How do you get a protein to hold on to a surface that is oily in the middle and charged around the rim? That was the problem posed by this site on YtxJ, a bacillithiol system protein from Bacillaceae, where nonpolar side chains on strands lie beside acidic and basic ones on helices and loops. Our binder was a nanobody. The structures and the effects on binding that I'll describe all came from prediction, with nothing measured at the bench.

Here is the target: MKKIDTVQEFEQLSETNPRFFFMKHSLTCPVSSNAFTEYQAFLNKHEEEDGYYLAVQESRELSQHIAEKYGIRHESPQAFLFIEGKPGWTASHWKITESELDKL

And here is the starting nanobody: QVQLVESGGGLVQPGGSLRLSCAASGSISILLRVGWYRQAPGEQRESVASMRYTGRTEYADSVKGRFTISRDNAKNTVALQMNSLKPEDTAVYYCHARDLVYLSLVDYWGQGTQVTVSS

A model of the two together, with the target as the first chain:
């Protein structure tokens, strides 16, 4: 999976990729560490899926931009499936599991 | 509302073939997955074959090499080609679709079609 740091990188991704997963990851939160492990396991199993993440502590502007643009309250950890430049699915905290991602 | 209608079930001898078809109608937002499940008397419903939005297919071990799922997106149909049928394949077969509506997953099921494999 690839780390996205800036609003510009995210907007370019959103404009050019019709389907991708994205995760807001908190570097200091055990819940987020578990969710990140689940997310990585899902992507390793599904090489056809494109996956990205930000680290909240390192990319606060991007994290806030996503919440404001799409009207989805910020949570950490928080995962998304983006389809045609818009969030089609989102989950947070303990709901971010390999089994839940496999439903997508 | 999405409606799924199966067809193509019936009675067939062991070693024979059947092709199931499922037509989807109604408003579909984002079709994440389509597939087939089956349920034999006294058993739980089990996944037989599925196809993800990406085209990735998955099959139950008991049907690999014998069954093939396919999809026609223009007609909103999904099919299951069943070859080398065995008595153990006797079940009611259900079409399944998973849609994404308002950030939520919605599963749709057909009414089922009977497949009977008997000499």
């Amino acid at each position: 999976m690839k780390k996205i740091d800036t609003v510009q990188e995210f907007e370019q991704l959103s404009e050019t990729n019709p389907r991708f997963f994205f995760m807001k990851h908190s570097l200091t939160c055990p819940v987020s560490s578990n969710a990140f492990t689940e997310y990585q396991a899902f992507l390793n199993k599904h090489e056809e899926e494109d996956g990205y993440y930000l680290a909240v502590q390192e990319s606060r502007e991007l994290s806030q931009h996503i919440a404001e643009k799409y009207g989805i309250r910020h949570e950490s950890p928080q995962a998304f499936l983006f389809i045609e430049g818009k969030p089609g699915w989102t989950a947070s905290h303990w709901k971010i599991t390999e089994s839940e991602l496999d439903k997508l | 509302q999405v409606q799924l209608v199966e067809s193509g079930g019936g009675l067939v001898q062991p070693g024979g073939s059947l092709r199931l078809s499922c037509a989807a109608s109604g408003s579909i937002s984002i079709l994440l997955r389509v597939g087939w499940y089956r349920q034999a008397p006294g058993e739980q419903r089990e996944s037989v074959a599925s196809m993800r939005y990406t085209g990735r297919t998955e099959y139950a071990d008991s049907v690999k090499g014998r069954f093939t799922i396919s999809r026609d997106n223009a007609k909103n149909t999904v099919a299951l080609q069943m070859n080398s049928l065995k008595p153990e394949d006797t079940a009611v077969y259900y079409c399944h679709a998973r849609d994404l509506v308002y950030l939520s997953l919605v599963d749709y099921w057909g009414q089922g079609t009977q497949v009977t494999v008997s000499s």

I'll number each chain sequentially, without an antibody numbering scheme. A script chose the mutations, and each candidate was compared with the reference, meaning the best design up to that point.

We began with Y53F and L100P. The nanobody's Y53, in CDR2, lay against target R19, and its L100, in CDR3, against target G88 and W89. This candidate underperformed badly in silico, and no reliable complex emerged. Proline may have distorted the loop, but the lost tyrosine hydroxyl could also have mattered.

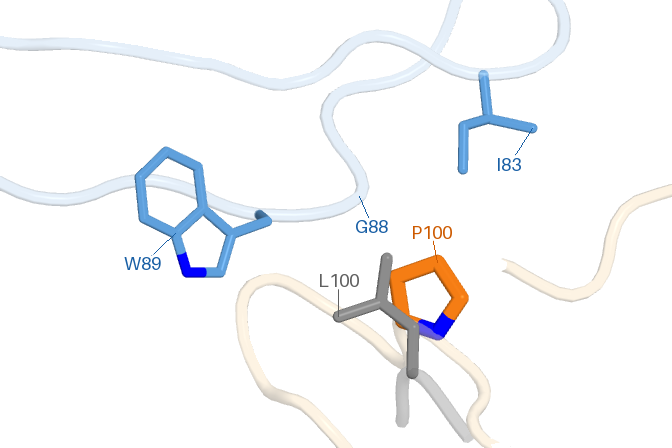
L100P near target I83, G88 and W89, with the old side chain gray, the new one orange and target residues blue. Only one of the repeated predictions is pictured each time, with dashes for its possible hydrogen bonds; the text goes by what most predictions agree on, which may be fewer bonds.

Next came R56Q and L103A. In CDR2, R56 hydrogen-bonded to target H46 and the K45 backbone and formed a salt bridge with E48; in CDR3, L103 rested on target G88 and W89. The pair underperformed. Glutamine kept a bond to H46 but lost the K45 bond and the salt bridge, while alanine only grazed the strand. Either loss could have been responsible.

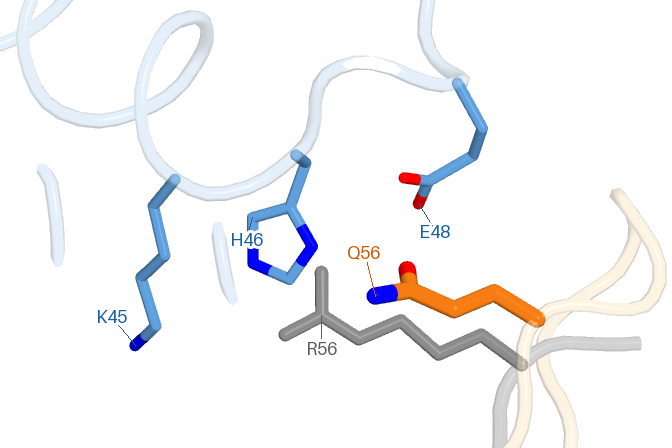
R56Q beside target K45, H46 and E48.

L100V shortened the leucine that touched target G88 and W89. It outperformed the reference in silico and was carried forward. Valine kept only the G88 contact, and elsewhere the nanobody's R52 gained a hydrogen bond to the backbone of target L104. Perhaps a compact side chain let the whole binder settle more comfortably.

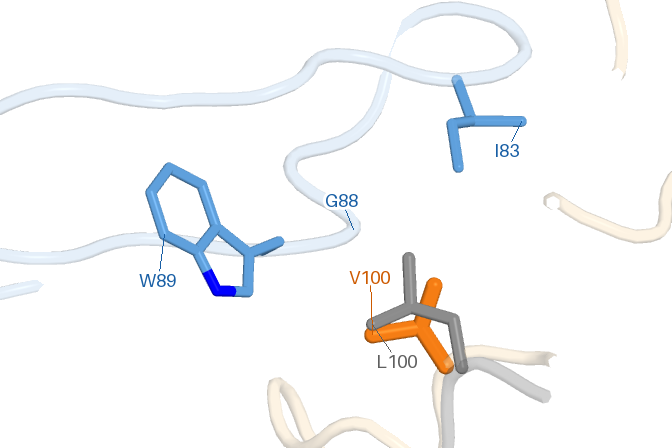
L100V with target I83, G88 and W89.

Then we had Y53L and L103R, replacing the tyrosine on target R19 and a leucine that now covered target P87, G88 and W89. Here the candidate underperformed by a wide margin. L53 still met R19, but R103 turned to target I72 and the Y70 backbone. Giving up that nonpolar strand contact was a plausible cost, although the mutations weren't separated.

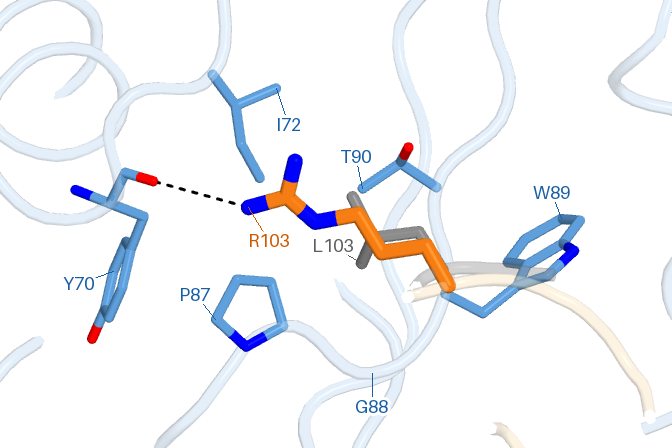
L103R among target Y70, I72, P87, G88, W89 and T90.

Y53M and L105Y also came together. Y53 touched target R19, and L105, in CDR3, touched target W89, K103 and L104. The combination outperformed the reference and replaced it. Flexible M53 reached target I83 as well as R19, while Y105 kept K103 and L104. The nanobody's R52 gained a salt bridge with target D102, and its L103 now sat against target I72, P87 and T90. With so much shifting, neither mutation could yet take the credit.

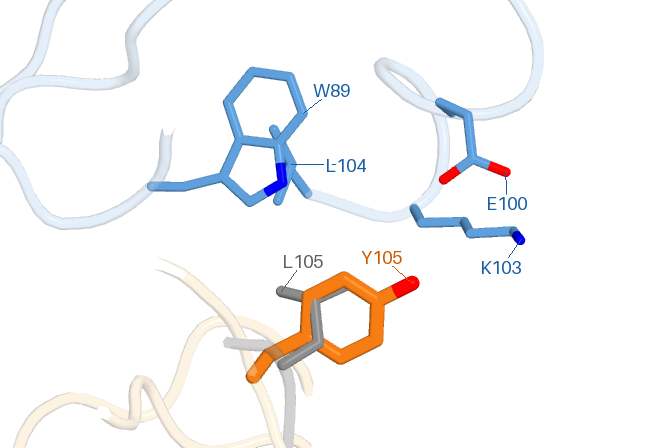
L105Y alongside target W89, E100, K103 and L104.

What about L103V? Besides those side-chain contacts, this leucine made a backbone-to-backbone hydrogen bond with target T90. Valine underperformed severely, leaving the placement of the nanobody uncertain. It is shorter and branches right beside the backbone, so it probably couldn't reach what leucine did.

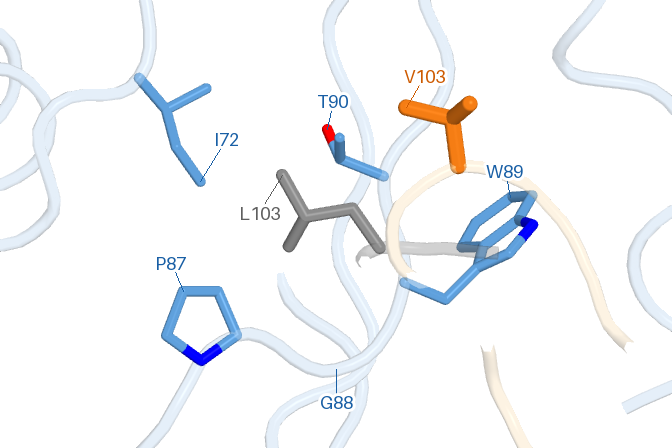
L103V with target I72, P87, G88, W89 and T90.

Y105I exchanged the ring lying on target K103 and L104 for an aliphatic group. In silico it was about even, and we kept tyrosine. Isoleucine touched the same residues, while the nanobody's L103 traded its T90 hydrogen bond for contact with target G88 and W89. Apparently an aromatic ring wasn't essential.

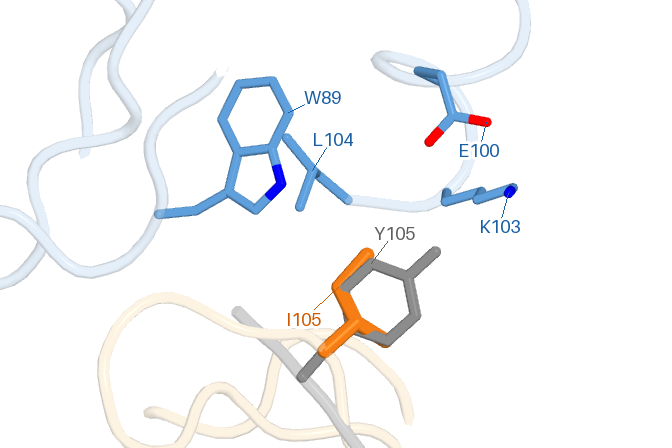
Y105I near target W89, E100, K103 and L104.

L103G with Y105F removed the side chain on target I72, P87 and T90, and took the hydroxyl off the ring on target K103 and L104. The candidate heavily underperformed, with no convincing binding mode. Given the valine result, I suspect the glycine, which also loosens a loop, but phenylalanine was never tested alone.

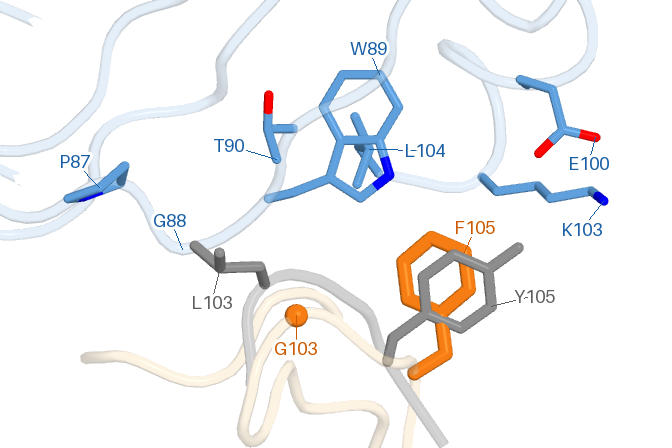
Y105F and L103G with target P87, G88, W89, T90, E100, K103 and L104.

In CDR1, L32Q changed a leucine that only brushed target R19, L81, I83 and L104. It underperformed drastically, and the complex could not be modelled with confidence. Those light contacts hardly explained so large an effect, though a polar amide may have been costly to bury among mostly nonpolar neighbours.

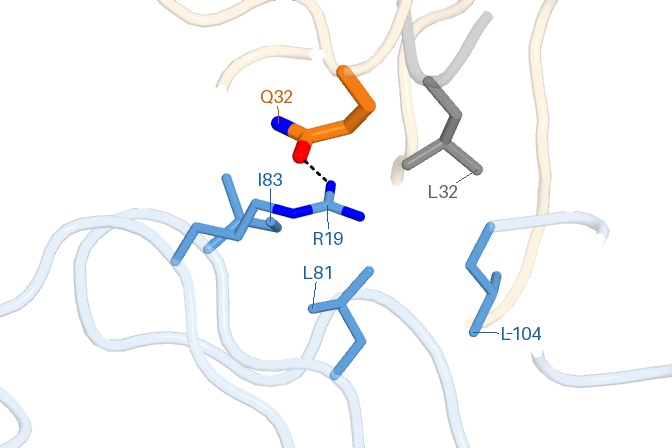
L32Q near target R19, L81, I83 and L104.

Next door, R33E reversed the charge of a residue at the fringe of target D102 and K103. The reference far outperformed it, and no dependable pose was found. Glutamate would likely repel D102, and it cannot donate hydrogen bonds to backbone carbonyls as arginine can.

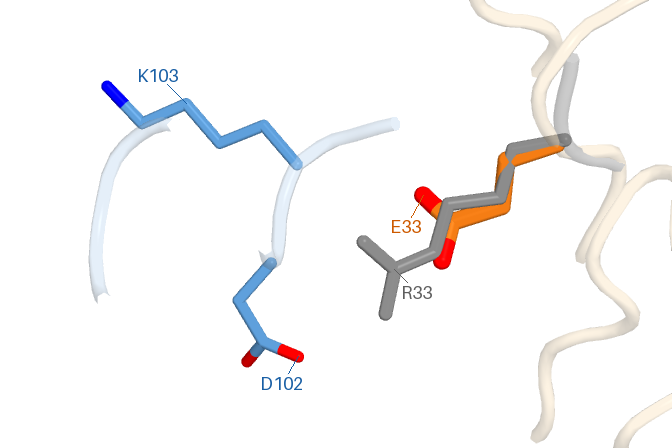
R33E near target D102 and K103, with the variant laid onto the earlier design's pose.

S104D altered a CDR3 serine whose backbone hydrogen-bonded to that of target G88. This one underperformed. The bond survived, so the contacts offered no explanation; a carboxylate may simply have been harder to accommodate so close to the strand.

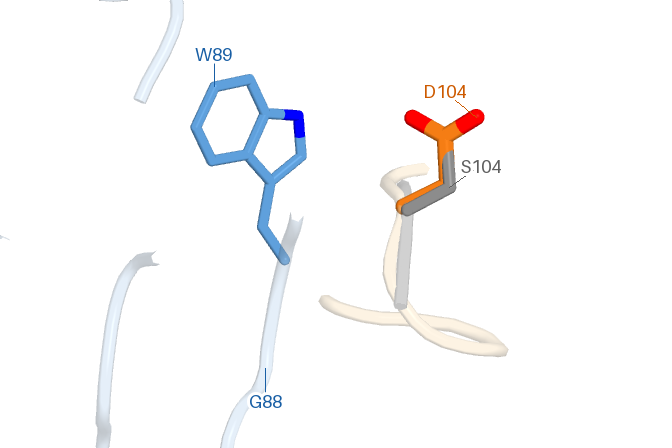
S104D beside target G88 and W89.

V100Y put an aromatic ring where valine touched target G88. It underperformed by a long way and gave no trustworthy complex. Glycine lets a partner approach closely, and I'd infer there was too little room for tyrosine.

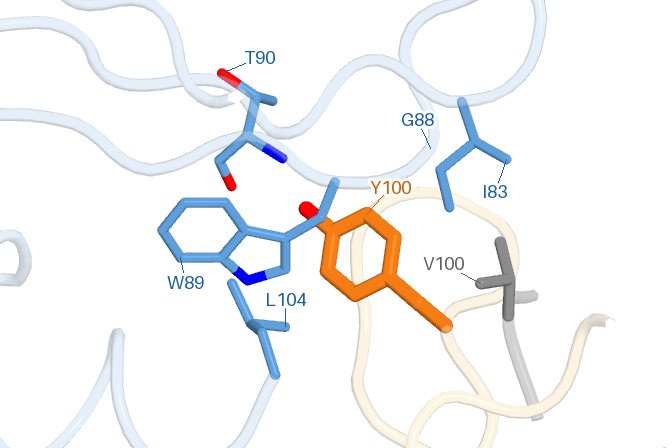
V100Y with target I83, G88, W89, T90 and L104, the variant laid onto the earlier design's pose.

With Y105A, the side chain on target K103 and L104 was cut to a methyl group. The candidate underperformed sharply in silico. Alanine made only a glancing contact with target W89, and the nanobody's R52 lost its salt bridge to D102. Some bulk seemed necessary to cover this end of the target.

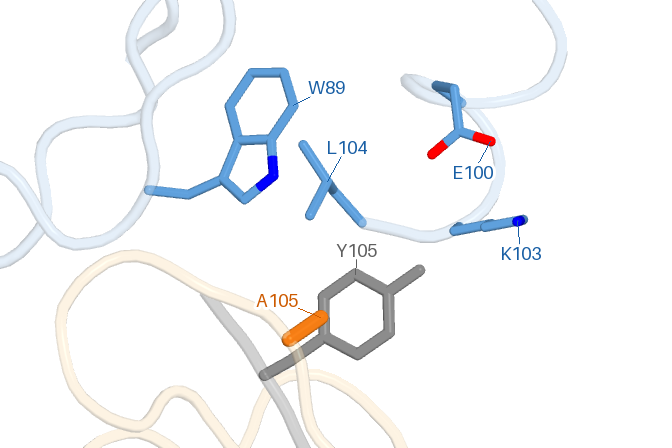
Y105A with target W89, E100, K103 and L104.

M53I replaced the methionine spanning target R19 and I83. Isoleucine greatly underperformed, and the predicted pose became unreliable. Being hydrophobic evidently wasn't enough; early branching may have prevented the fit that a slender, flexible chain allowed.

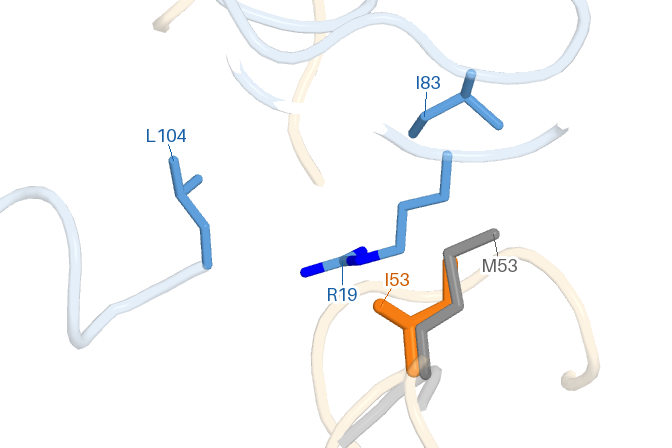
M53I near target R19, I83 and L104, with the variant laid onto the earlier design's pose.

Y105L restored the original residue in place of the tyrosine on target K103 and L104. It underperformed the reference. Leucine kept those contacts and regained W89, but the nanobody's L103 lost target I72 and T90, including the backbone bond. So tyrosine contributed in its own right, perhaps by positioning the loop. Isoleucine had lost that same bond without penalty, however, so the bond alone couldn't be the explanation.

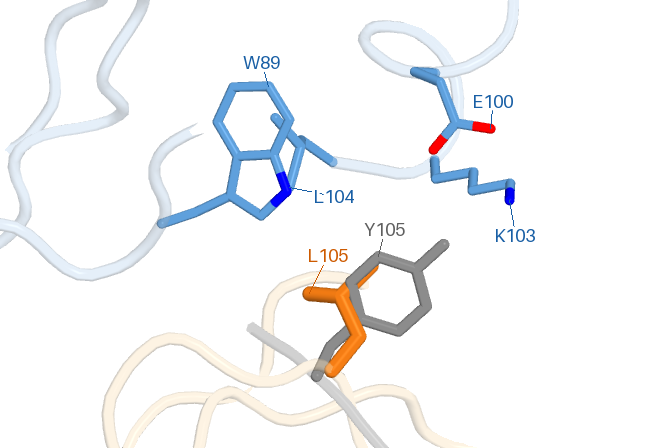
Y105L beside target W89, E100, K103 and L104.

Back in CDR1, I30T changed an isoleucine resting on target I83. Threonine outperformed it in silico, giving us a new reference. T30 touched both I83 and E84, and a small, partly polar residue plausibly suited that boundary between oily and charged surface. The nanobody also gained contacts from L32 to target L104 and from V100 to target I83, plus a hydrogen bond from R33 to the target's K103 backbone.

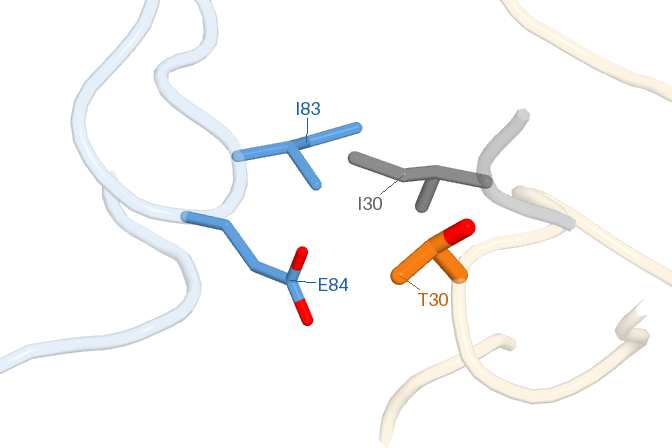
I30T with target I83 and E84, the old binder laid onto the new pose.

V100L brought leucine back where valine now met target I83 and G88. It underperformed dramatically, with no well-defined complex. The starting design had accommodated leucine, so the interface had perhaps since closed in around the smaller residue.

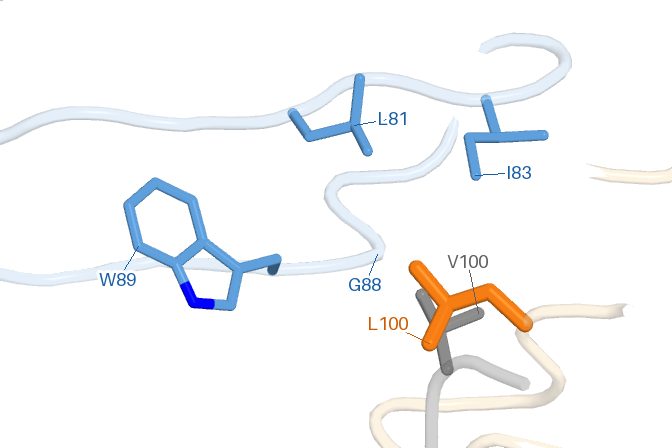
V100L among target L81, I83, G88 and W89.

R52Q neutralised the CDR2 arginine that formed a salt bridge with target D102 and hydrogen-bonded to the backbones of D102 and L104. Glutamine underperformed steeply and yielded no credible pose. It presumably lacked both the reach and the charge to hold that end of the target chain.

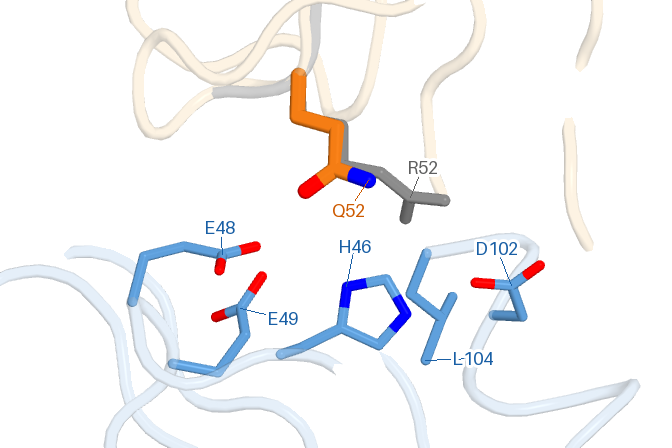
R52Q near target H46, E48, E49, D102 and L104, with the variant laid onto the earlier design's pose.

The best design overall therefore carried I30T, Y53M, L100V and L105Y. It far outperformed the starting nanobody in silico, with a confidently predicted interface.

Here is its sequence: QVQLVESGGGLVQPGGSLRLSCAASGSISTLLRVGWYRQAPGEQRESVASMRMTGRTEYADSVKGRFTISRDNAKNTVALQMNSLKPEDTAVYYCHARDVVYLSYVDYWGQGTQVTVSS

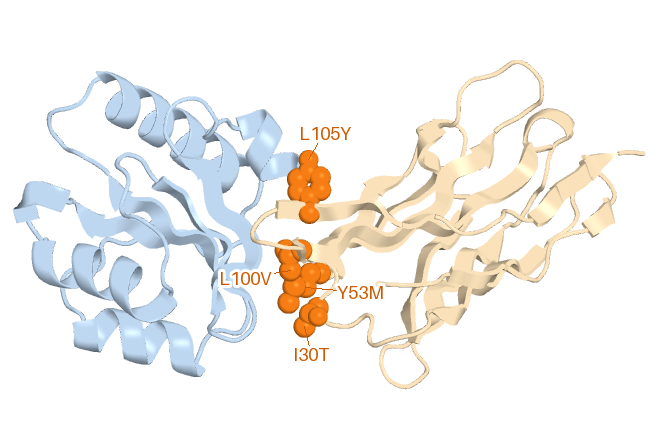
The whole final complex, with the target pale blue, the binder pale orange and side chains that differ from the start as orange spheres.

So what did this target want? Around the rim, the predictions favored arginines: the binder's R52 and R33 at the target's D102 to L104 stretch. R98 also bonded to the target's K103 backbone but was never varied, and R56, paired with target E48, was changed only alongside another mutation.

On the nonpolar surface, they favored closely matched shapes: compact V100 over target I83 and G88, L103 reaching target I72, P87 and T90, flexible M53 across target R19 and I83, and L32 against target L104. Target K103 and L104 were best covered by tyrosine or isoleucine at binder position 105, and the edge at target I83 and E84 suited the binder's T30.

And they argued against extra bulk at binder position 100, shortening 103, isoleucine at 53, alanine at 105, a polar amide at 32 or 52, and an acid at 33 or 104.